User: The target is a DUF985 domain-containing protein: MSSLSAKKVKEILNLEPLQGEGGWFVQTYAATETIAAGQFGDNRYNGPRSTSTAIYYLLEPDTFSEMHCLASDEVFHHYLGGAVEMLQLHPDGRSETILIGPDLAAGQRPQVLVPRGVWQGSRLLQAEGFALLGCTVSPGFEFADYQSAPREELIAKWPNEAESIAKLTRG
The starting binder is a nanobody: QLQLVESGGGLVQAGGSMRLSCAASGFSLTGSAGWHRQAPGKQRELVAKIFGGGTYYDDSVKGRFTISRDNTKNTVYLQMNSLKVEDTAVYYCAANDIFSIDFKKYWGQGTQVTVSS

This is the structural model for those sequences.
């Protein structure tokens, strides 16, 4: 049984704090093949992008992934630890809460898609322990593609989620 | 209509400092905004970005450049210290419409920074 602490996982995987968003991460993969900036006929990217990037991502009870939005699709994978609660805010005004974790019978899912343009934030469901996730972004992640927004602007667009947005924003 | 206007560029000697400003009209810079640069013959690259909860810096400028903002003036700044000749570029301010599903990015016209030896 892999009874690992968050500290040990951070040491083994050489995780570092993720400035801005929150949590701990390391990039383990960036494809060497690239997609041209204008490949999709829009201005979504400021230059070429790797075809894919992947990271480990770790959350603890006193951290959270702030609400943010990417220009590319992101797939979350649950690897170790507790379940993660994710809020998704869709451009059409819909919202949903998804449990990322291994307990299928409890409605958790170990693989969760965040389509490009969807705002998402997440927090460990339990008050103790940690969760280790994988995040794959295709086309690959660059900080040029990362958006955040003030709490009040997100609440104005998704008012029924005001409490959840407040828990997943820093101001 | 969103508009971004950069100012503060010019000629500076290596080792010197310069502060760039980017003023927005038509929307708020309180979400995220960034500075990019493009040197002759090179692709435009992200230099620094400011988020609601933090900042990002390219490795080539860490410790020398600082991004900040003044929400009362709807303005984002780039303080550039210990300038090197390789920092010579046109610097662009960029921001996204946070409610646009196509991730449309707005750019200023750019301001030239020239670092002489």
């Amino acid at each position: 049984m892999s009874s690992l602490s968050a500290k040990k996982v951070k040491e083994i995987l050489n995780l570092e704090p993720l400035q801005g968003e929150g949590g701990w991460f390391v990039q383990t993969y960036a494809a060497t093949e690239t997609i041209a900036a204008g490949q999709f006929g829009d201005n979504r990217y400021n230059g070429p992008r790797s075809t894919s990037t992947a990271i480990y991502y770790l959350l603890e009870p006193d951290t959270f992934s702030e609400m943010h939005c990417l220009a590319s699709d992101e797939v979350f994978h649950h690897y170790l630890g507790g379940a993660v609660e994710m809020l998704q805010l869709h451009p059409d005004g819909r919202s949903e809460t998804i449990l990322i974790g291994p307990d299928l019978a409890a409605g958790q899912r170990p693989q969760v898609l965040v389509p490009r343009g969807v705002w998402q934030g997440s927090r460990l469901l339990q008050a103790e322990g940690f969760a280790l996730l994988g995040c794959t972004v295709s086309p690959g992640f660059e900080f040029a593609d990362y958006q955040s927004a003030p709490r009040e602007e997100l609440i104005a667009k998704w008012p029924n989620e005001a409490e959840s947005i407040a828990k997943l924003t820093r101001g | 209509q969103l508009q971004l206007v950069e100012s503060g560029g010019g000629l500076v000697q290596a080792g010197g400092s310069m502060r760039l400003s980017c003023a927005a009209s038509g929307f708020s810079l309180t979400g995220s905004a960034g500075w990019h640069r493009q040197a002759p013959g090179k692709q435009r690259e992200l230099v620094a970005k400011i988020f609601g909860g933090g900042t990002y810096y390219d490795d080539s400028v860490k410790g020398r450049f600082t991004i900040s903002r003044d929400n009362t003036k709807n303005t984002v700044y780039l303080q550039m210290n210990s300038l090197k000749v390789e920092d010579t570029a046109v610097y662009y301010c960029a921001a996204n419409d946070i409610f646009s599903i196509d991730f449309k990015k707005y750019w200023g016209q750019g301001t030239q920074v020239t670092v002489s030896s």
Where do they meet?

Reply: Mainly along target residues Phe143 to Lys157, with further patches around target Asn46, Cys69 to Ala71, and Trp119. The binder uses CDR2, CDR3 and some framework. Numbering is sequential along each chain. Nothing here is measured: structures and binding effects alike are computed.

User: Is the binder mutation Gly52Asn an upgrade?

Reply: Yes, a predicted upgrade. This CDR2 glycine offers only a backbone hydrogen bond to target Ser148. Asparagine keeps it, packs against that serine, and bonds to target Glu66 and the Ala149 backbone, so its amide seems to suit this polar patch. The mutant becomes the baseline, the design that further mutations build on.

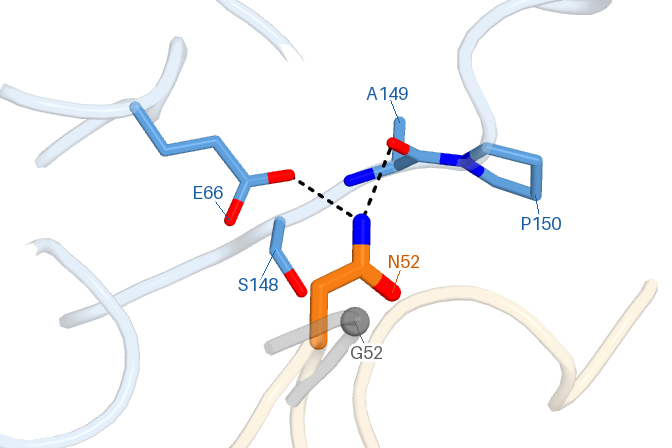
Gly52Asn, with the old residue gray, the new one orange, and target Glu66, Ser148, Ala149 and Pro150 blue. Each close-up shows one of several predicted models, with close polar atoms joined by dashes; the text counts only contacts that most of the models share.

User: Would you expect Phe99Ser to destabilise the complex?

Reply: Yes, the complex is likely destabilised. The CDR3 ring lies against target Glu153, Leu154, Lys157 and Trp158, whereas serine only grazes Lys157, probably leaving that surface uncovered.

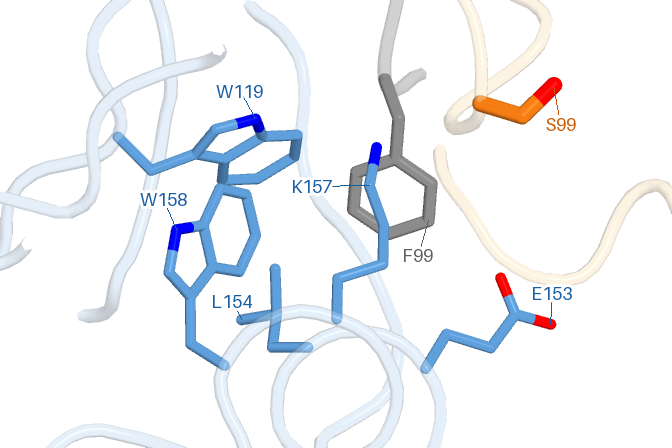
Phe99Ser beside target Trp119, Glu153, Leu154, Lys157 and Trp158.

User: Would Asn96Leu bind any differently from the baseline?

Reply: Yes, it is predicted to bind far more weakly. In CDR3, asparagine rests against target Gln147. Leucine may suit that polar neighbour poorly, but the mutant has no reliable pose to confirm this.

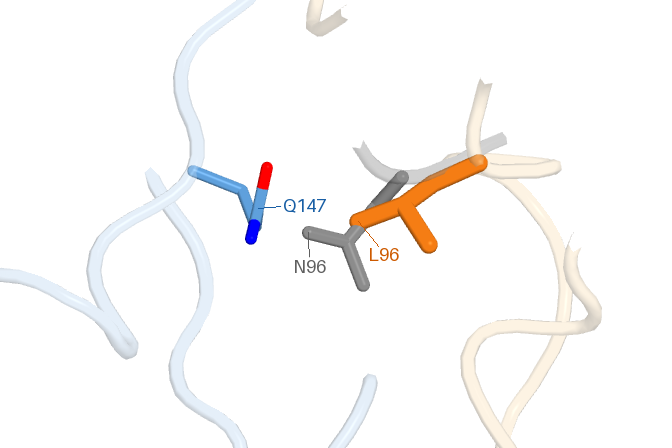
Asn96Leu beside target Gln147.

User: Would Asn52His compromise the binder's hold?

Reply: Yes, severely, according to the prediction. Asparagine bonds to target Glu66, Ser148 and Ala149, and a bulkier ring may not fit that arrangement. The mutant cannot be placed with confidence, so its contacts are unknown.

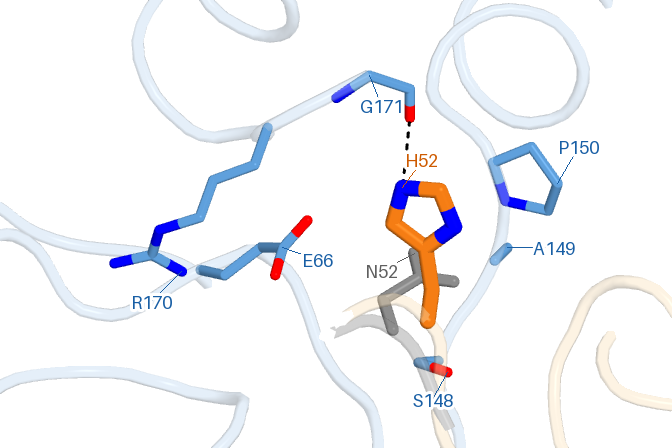
Asn52His among target Glu66, Ser148, Ala149 and Gly171.

User: Would Ser32Met outcompete the baseline for the target?

Reply: No, it is expected to lose badly. This CDR1 serine lightly touches target Tyr146, Gln147 and Ser148. There may be no room for methionine, though no trustworthy pose emerges.

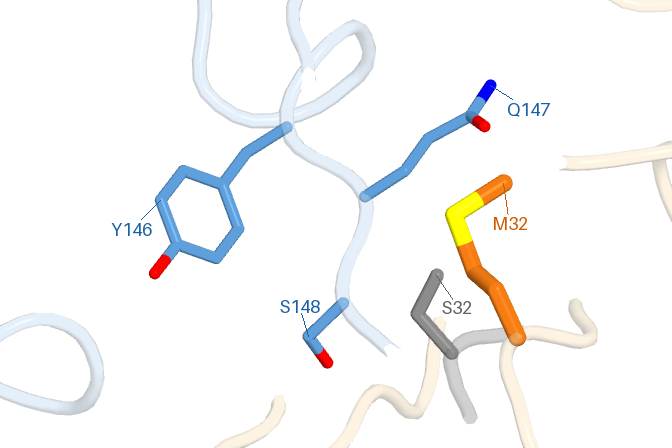
Ser32Met beside target Tyr146, Gln147 and Ser148.

User: True or false: Thr30Ser binds less tightly than the baseline.

Reply: False; it is predicted to bind more tightly. Threonine in CDR1 skims target Pro150 and Glu153, and serine skims only Pro150. Binder Asn52 gains packing against target Glu66, but the contacts do not clearly explain the improvement. Ser30 joins the baseline.

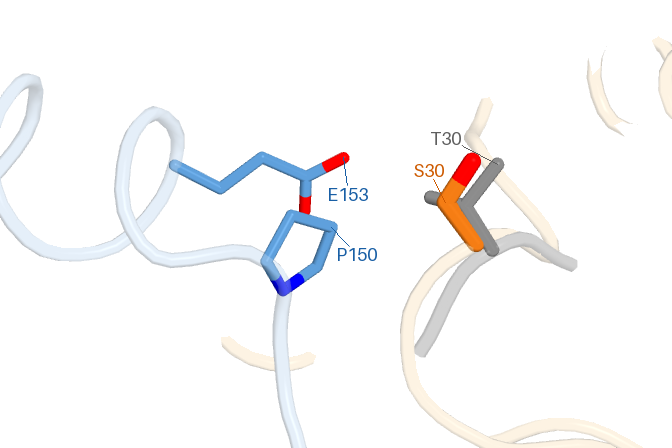
Thr30Ser near target Pro150 and Glu153.

User: Is Ser28Thr an upgrade?

Reply: No, a predicted downgrade. The CDR1 serine hydrogen-bonds to target Glu153, while threonine makes no lasting contact. Its extra methyl may turn the hydroxyl away.

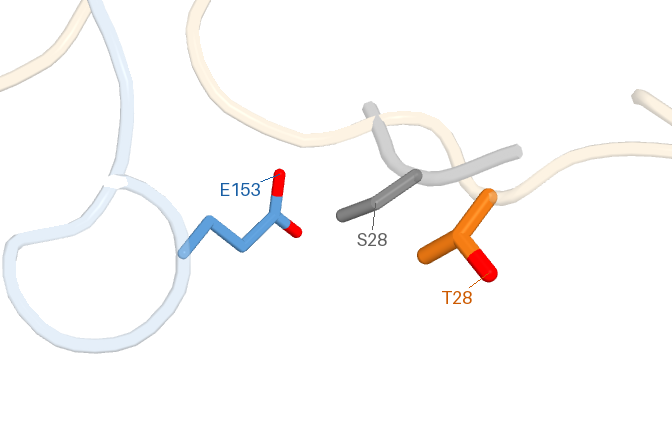
Ser28Thr near target Glu153.

User: Would you expect Gly54Ser to destabilise the complex?

Reply: Yes, the modelled destabilisation is large. This CDR2 glycine just brushes target Gly20, and the mutant's placement is uncertain. The loop may need glycine's small size or unusual backbone angles.

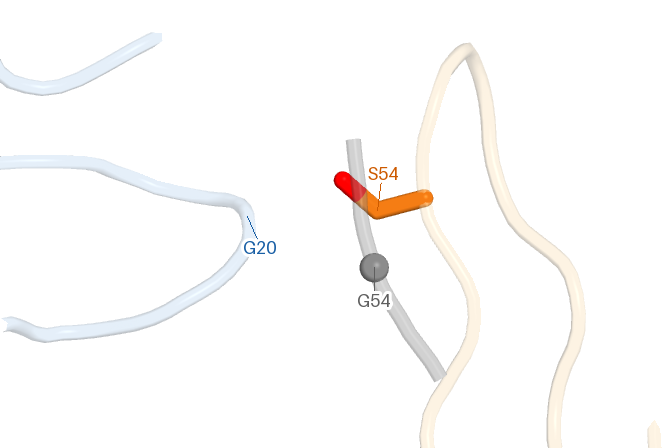
Gly54Ser near target Gly20.

User: Would Ile101Val change how strongly the binder binds?

Reply: No, predicted binding is essentially the same. Either side chain packs from CDR3 against target Pro91. Valine's backbone adds a hydrogen bond to target Arg116, while binder Ser28 loses its bond to target Glu153, perhaps an even trade. The baseline keeps isoleucine.

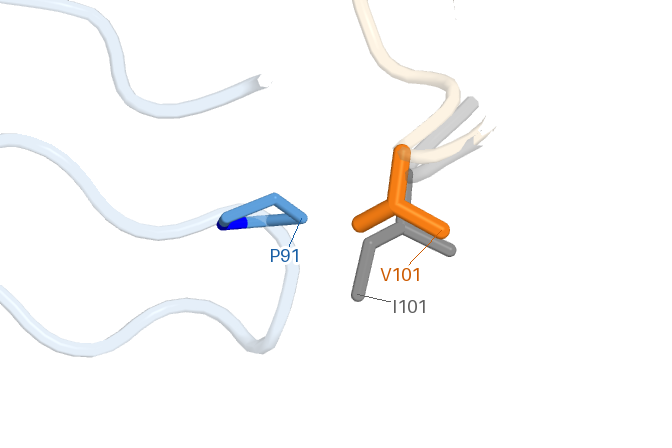
Ile101Val beside target Pro91.

User: Would Lys49Met compromise the hold?

Reply: Unlikely; the hold is predicted to tighten greatly. The CDR2 lysine hydrogen-bonds to the backbone of target Phe143, Ala144 and Tyr146. Methionine instead packs against Phe143 and Ala144, plausibly avoiding the cost of burying a charge. Binder Ser32 also gains bonds to target Tyr146 and Gln147, although some contacts go, including binder Ser28's bond to target Glu153. Met49 is carried forward.

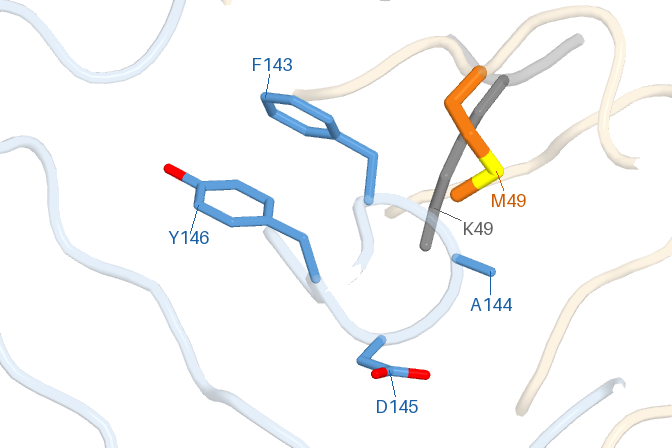
Lys49Met beside target Phe143, Ala144, Asp145 and Tyr146.

User: Would Phe51His outcompete this baseline?

Reply: No, it is expected to lose. Phenylalanine in CDR2 lies against target Phe143 and Tyr146. Histidine keeps Tyr146 but trades Phe143 for target Gly20, and binder Met49 loses Phe143 too. A more polar ring seems less suited to this aromatic patch.

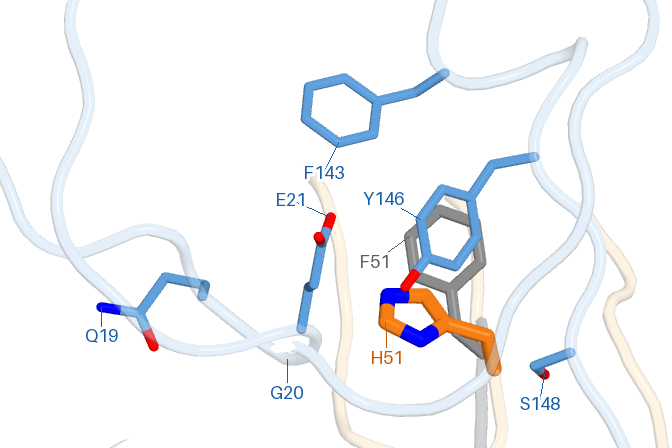
Phe51His among target Gly20, Phe143 and Tyr146.

User: True or false: Tyr56Ala binds less tightly than the baseline.

Reply: True, its computed binding is weaker. Both residues reach target Phe143 from CDR2, but a methyl presumably covers less of it than a ring does.

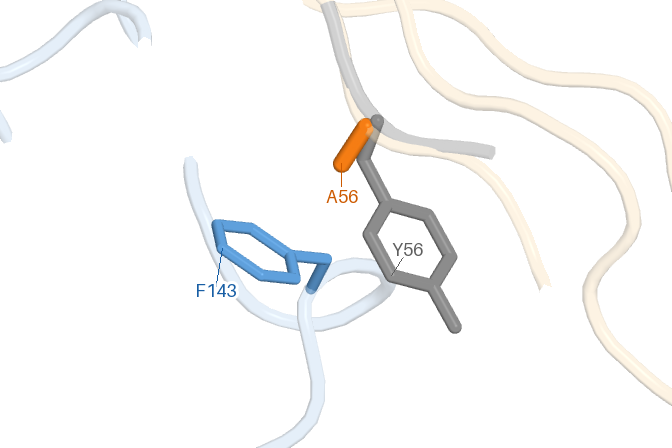
Tyr56Ala beside target Phe143.

User: Is Asp97Tyr an upgrade?

Reply: No, it is modelled as a downgrade. The CDR3 aspartate scarcely meets target Gln147, and tyrosine finds no consistent partner. Binder Ser32 loses its bonds and packing with Gln147, so the harm may be indirect.

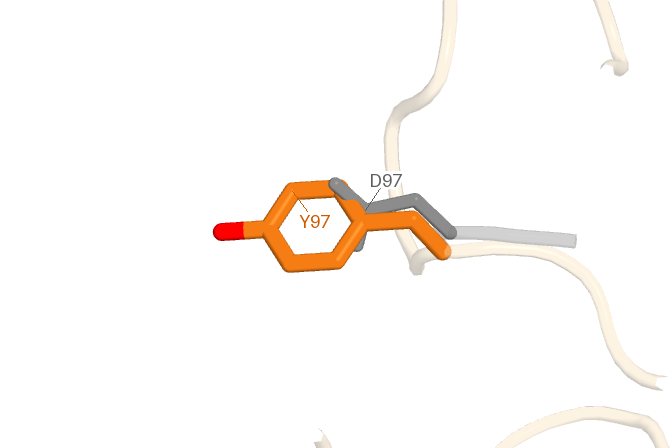
Asp97Tyr, with no target residue close enough to draw.

User: Would you expect Tyr56Val to destabilise the complex?

Reply: Yes, a less stable complex is predicted. Valine, like tyrosine, contacts target Phe143. Together with the alanine mutant, this suggests that a small hydrophobic group cannot replace the broad ring.

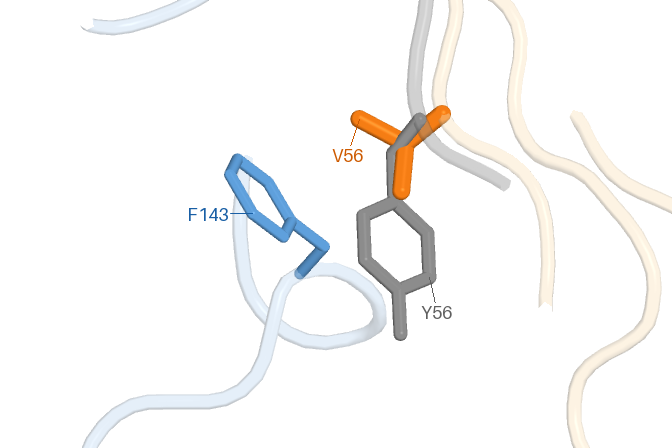
Tyr56Val beside target Phe143.

User: Would Phe51Gly bind any differently from the baseline?

Reply: Yes, far more weakly in the prediction. Packing against target Phe143 and Tyr146 gives way to a faint touch on Ser148. Binder Gly31 and Ser32 also lose bonds to target Ser148 and Gln147 respectively, so the ring may help seat CDR1.

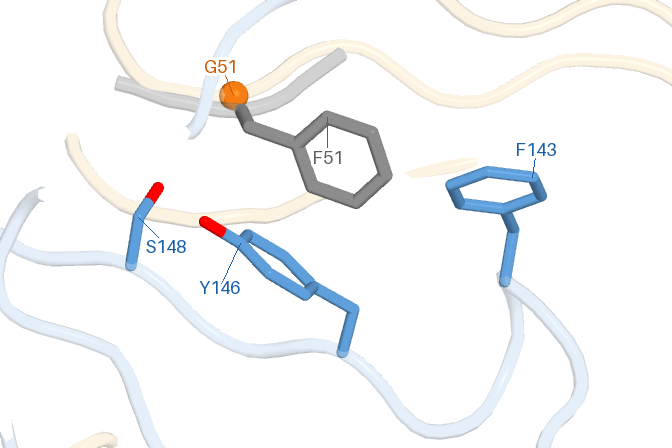
Phe51Gly near target Phe143, Tyr146 and Ser148.

User: Would Gly54Thr compromise the hold?

Reply: Yes, a much weaker hold is expected. Threonine presses against target Gly20, which glycine only brushes, but binder Gly31, Met49 and Asn52 lose contacts with target Ser148, Phe143 and Glu66 respectively. As with serine, a side chain may distort the loop.

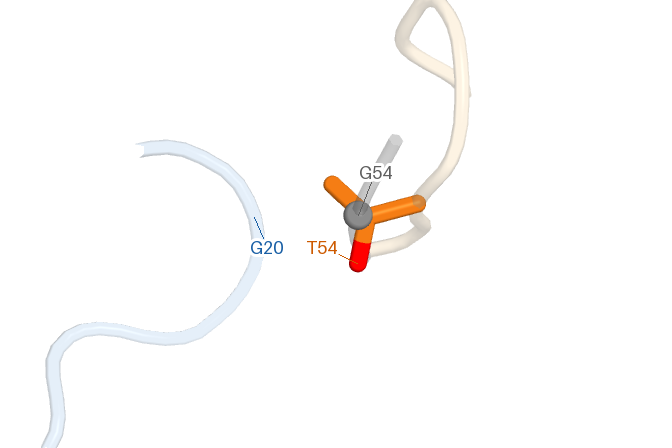
Gly54Thr beside target Gly20.

User: Would Phe99Lys outcompete the baseline?

Reply: No, it is predicted to lose by a wide margin. Phenylalanine nestles among target Trp119, Glu153, Leu154, Lys157 and Trp158, while lysine hardly reaches Lys157. Like serine, it seems unable to supply the ring's nonpolar bulk.

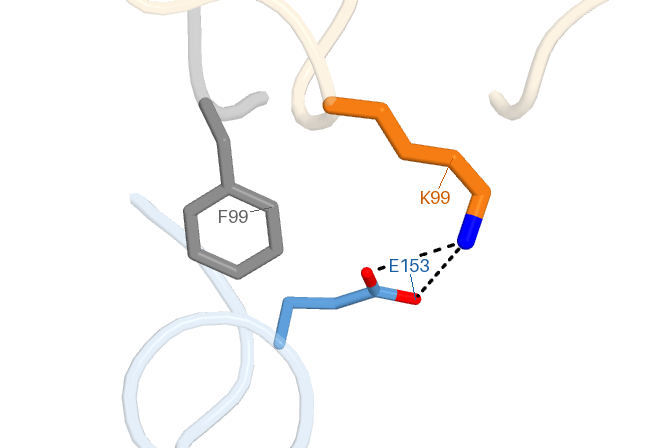
Phe99Lys near target Glu153, with the old binder laid onto the new pose.

User: True or false: Lys105Tyr binds less tightly than the baseline.

Reply: True, predicted binding is far weaker. The CDR3 lysine contacts target Asn43, Asn46 and Ala144. Tyrosine keeps those partners and adds target Arg44 and Tyr45, but binder Gly31 and Ser32 lose bonds to target Ser148 and Gln147. The contacts do not fully explain so large a drop.

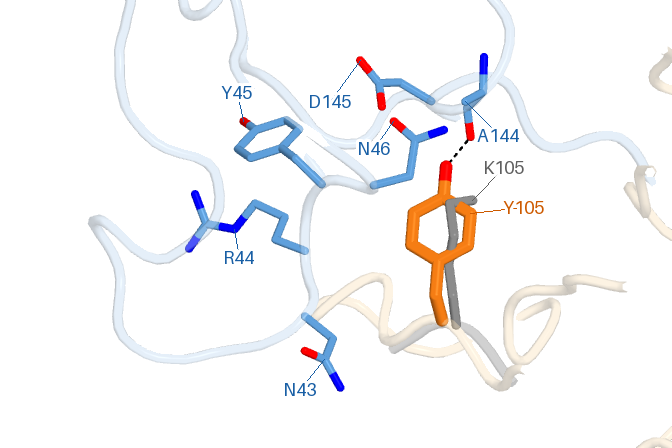
Lys105Tyr among target Asn43, Arg44, Tyr45, Asn46 and Ala144.

User: Which design comes out best overall?

Reply: The one combining Thr30Ser, Lys49Met and Gly52Asn, predicted to bind far better than the start, with a confidently modelled interface: QLQLVESGGGLVQAGGSMRLSCAASGFSLSGSAGWHRQAPGKQRELVAMIFNGGTYYDDSVKGRFTISRDNTKNTVYLQMNSLKVEDTAVYYCAANDIFSIDFKKYWGQGTQVTVSS

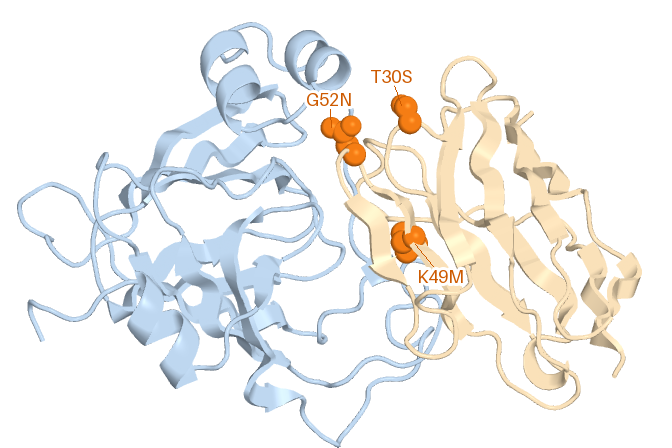
The whole final complex, with the target pale blue, the binder pale orange and the changed side chains as orange spheres.

User: What does this target want from a binder?

Reply: The predictions favor nonpolar cover around target Phe143, supplied by binder Met49 and the rings of Phe51 and Tyr56. They also favor binder Phe99 against target Trp119, Leu154 and Trp158. Along target Gln147 to Pro150, compact polar side chains fare best: binder Ser30, Ser32, Asn52 and Asn96. Binder His36, Leu46, Ile98, Phe103 and Trp107 contribute contacts too, but their preferences are untested.

The predictions argue against shrinking those rings or making them more polar, adding a side chain at binder Gly54, or putting bulkier residues at binder positions 32, 52 and 96. They also prefer keeping binder Ser28, Asp97 and Lys105, while position 101 accepts isoleucine or valine. Extra local contact does not appear to pay when hydrogen bonds around target Gln147 and Ser148 are lost with it.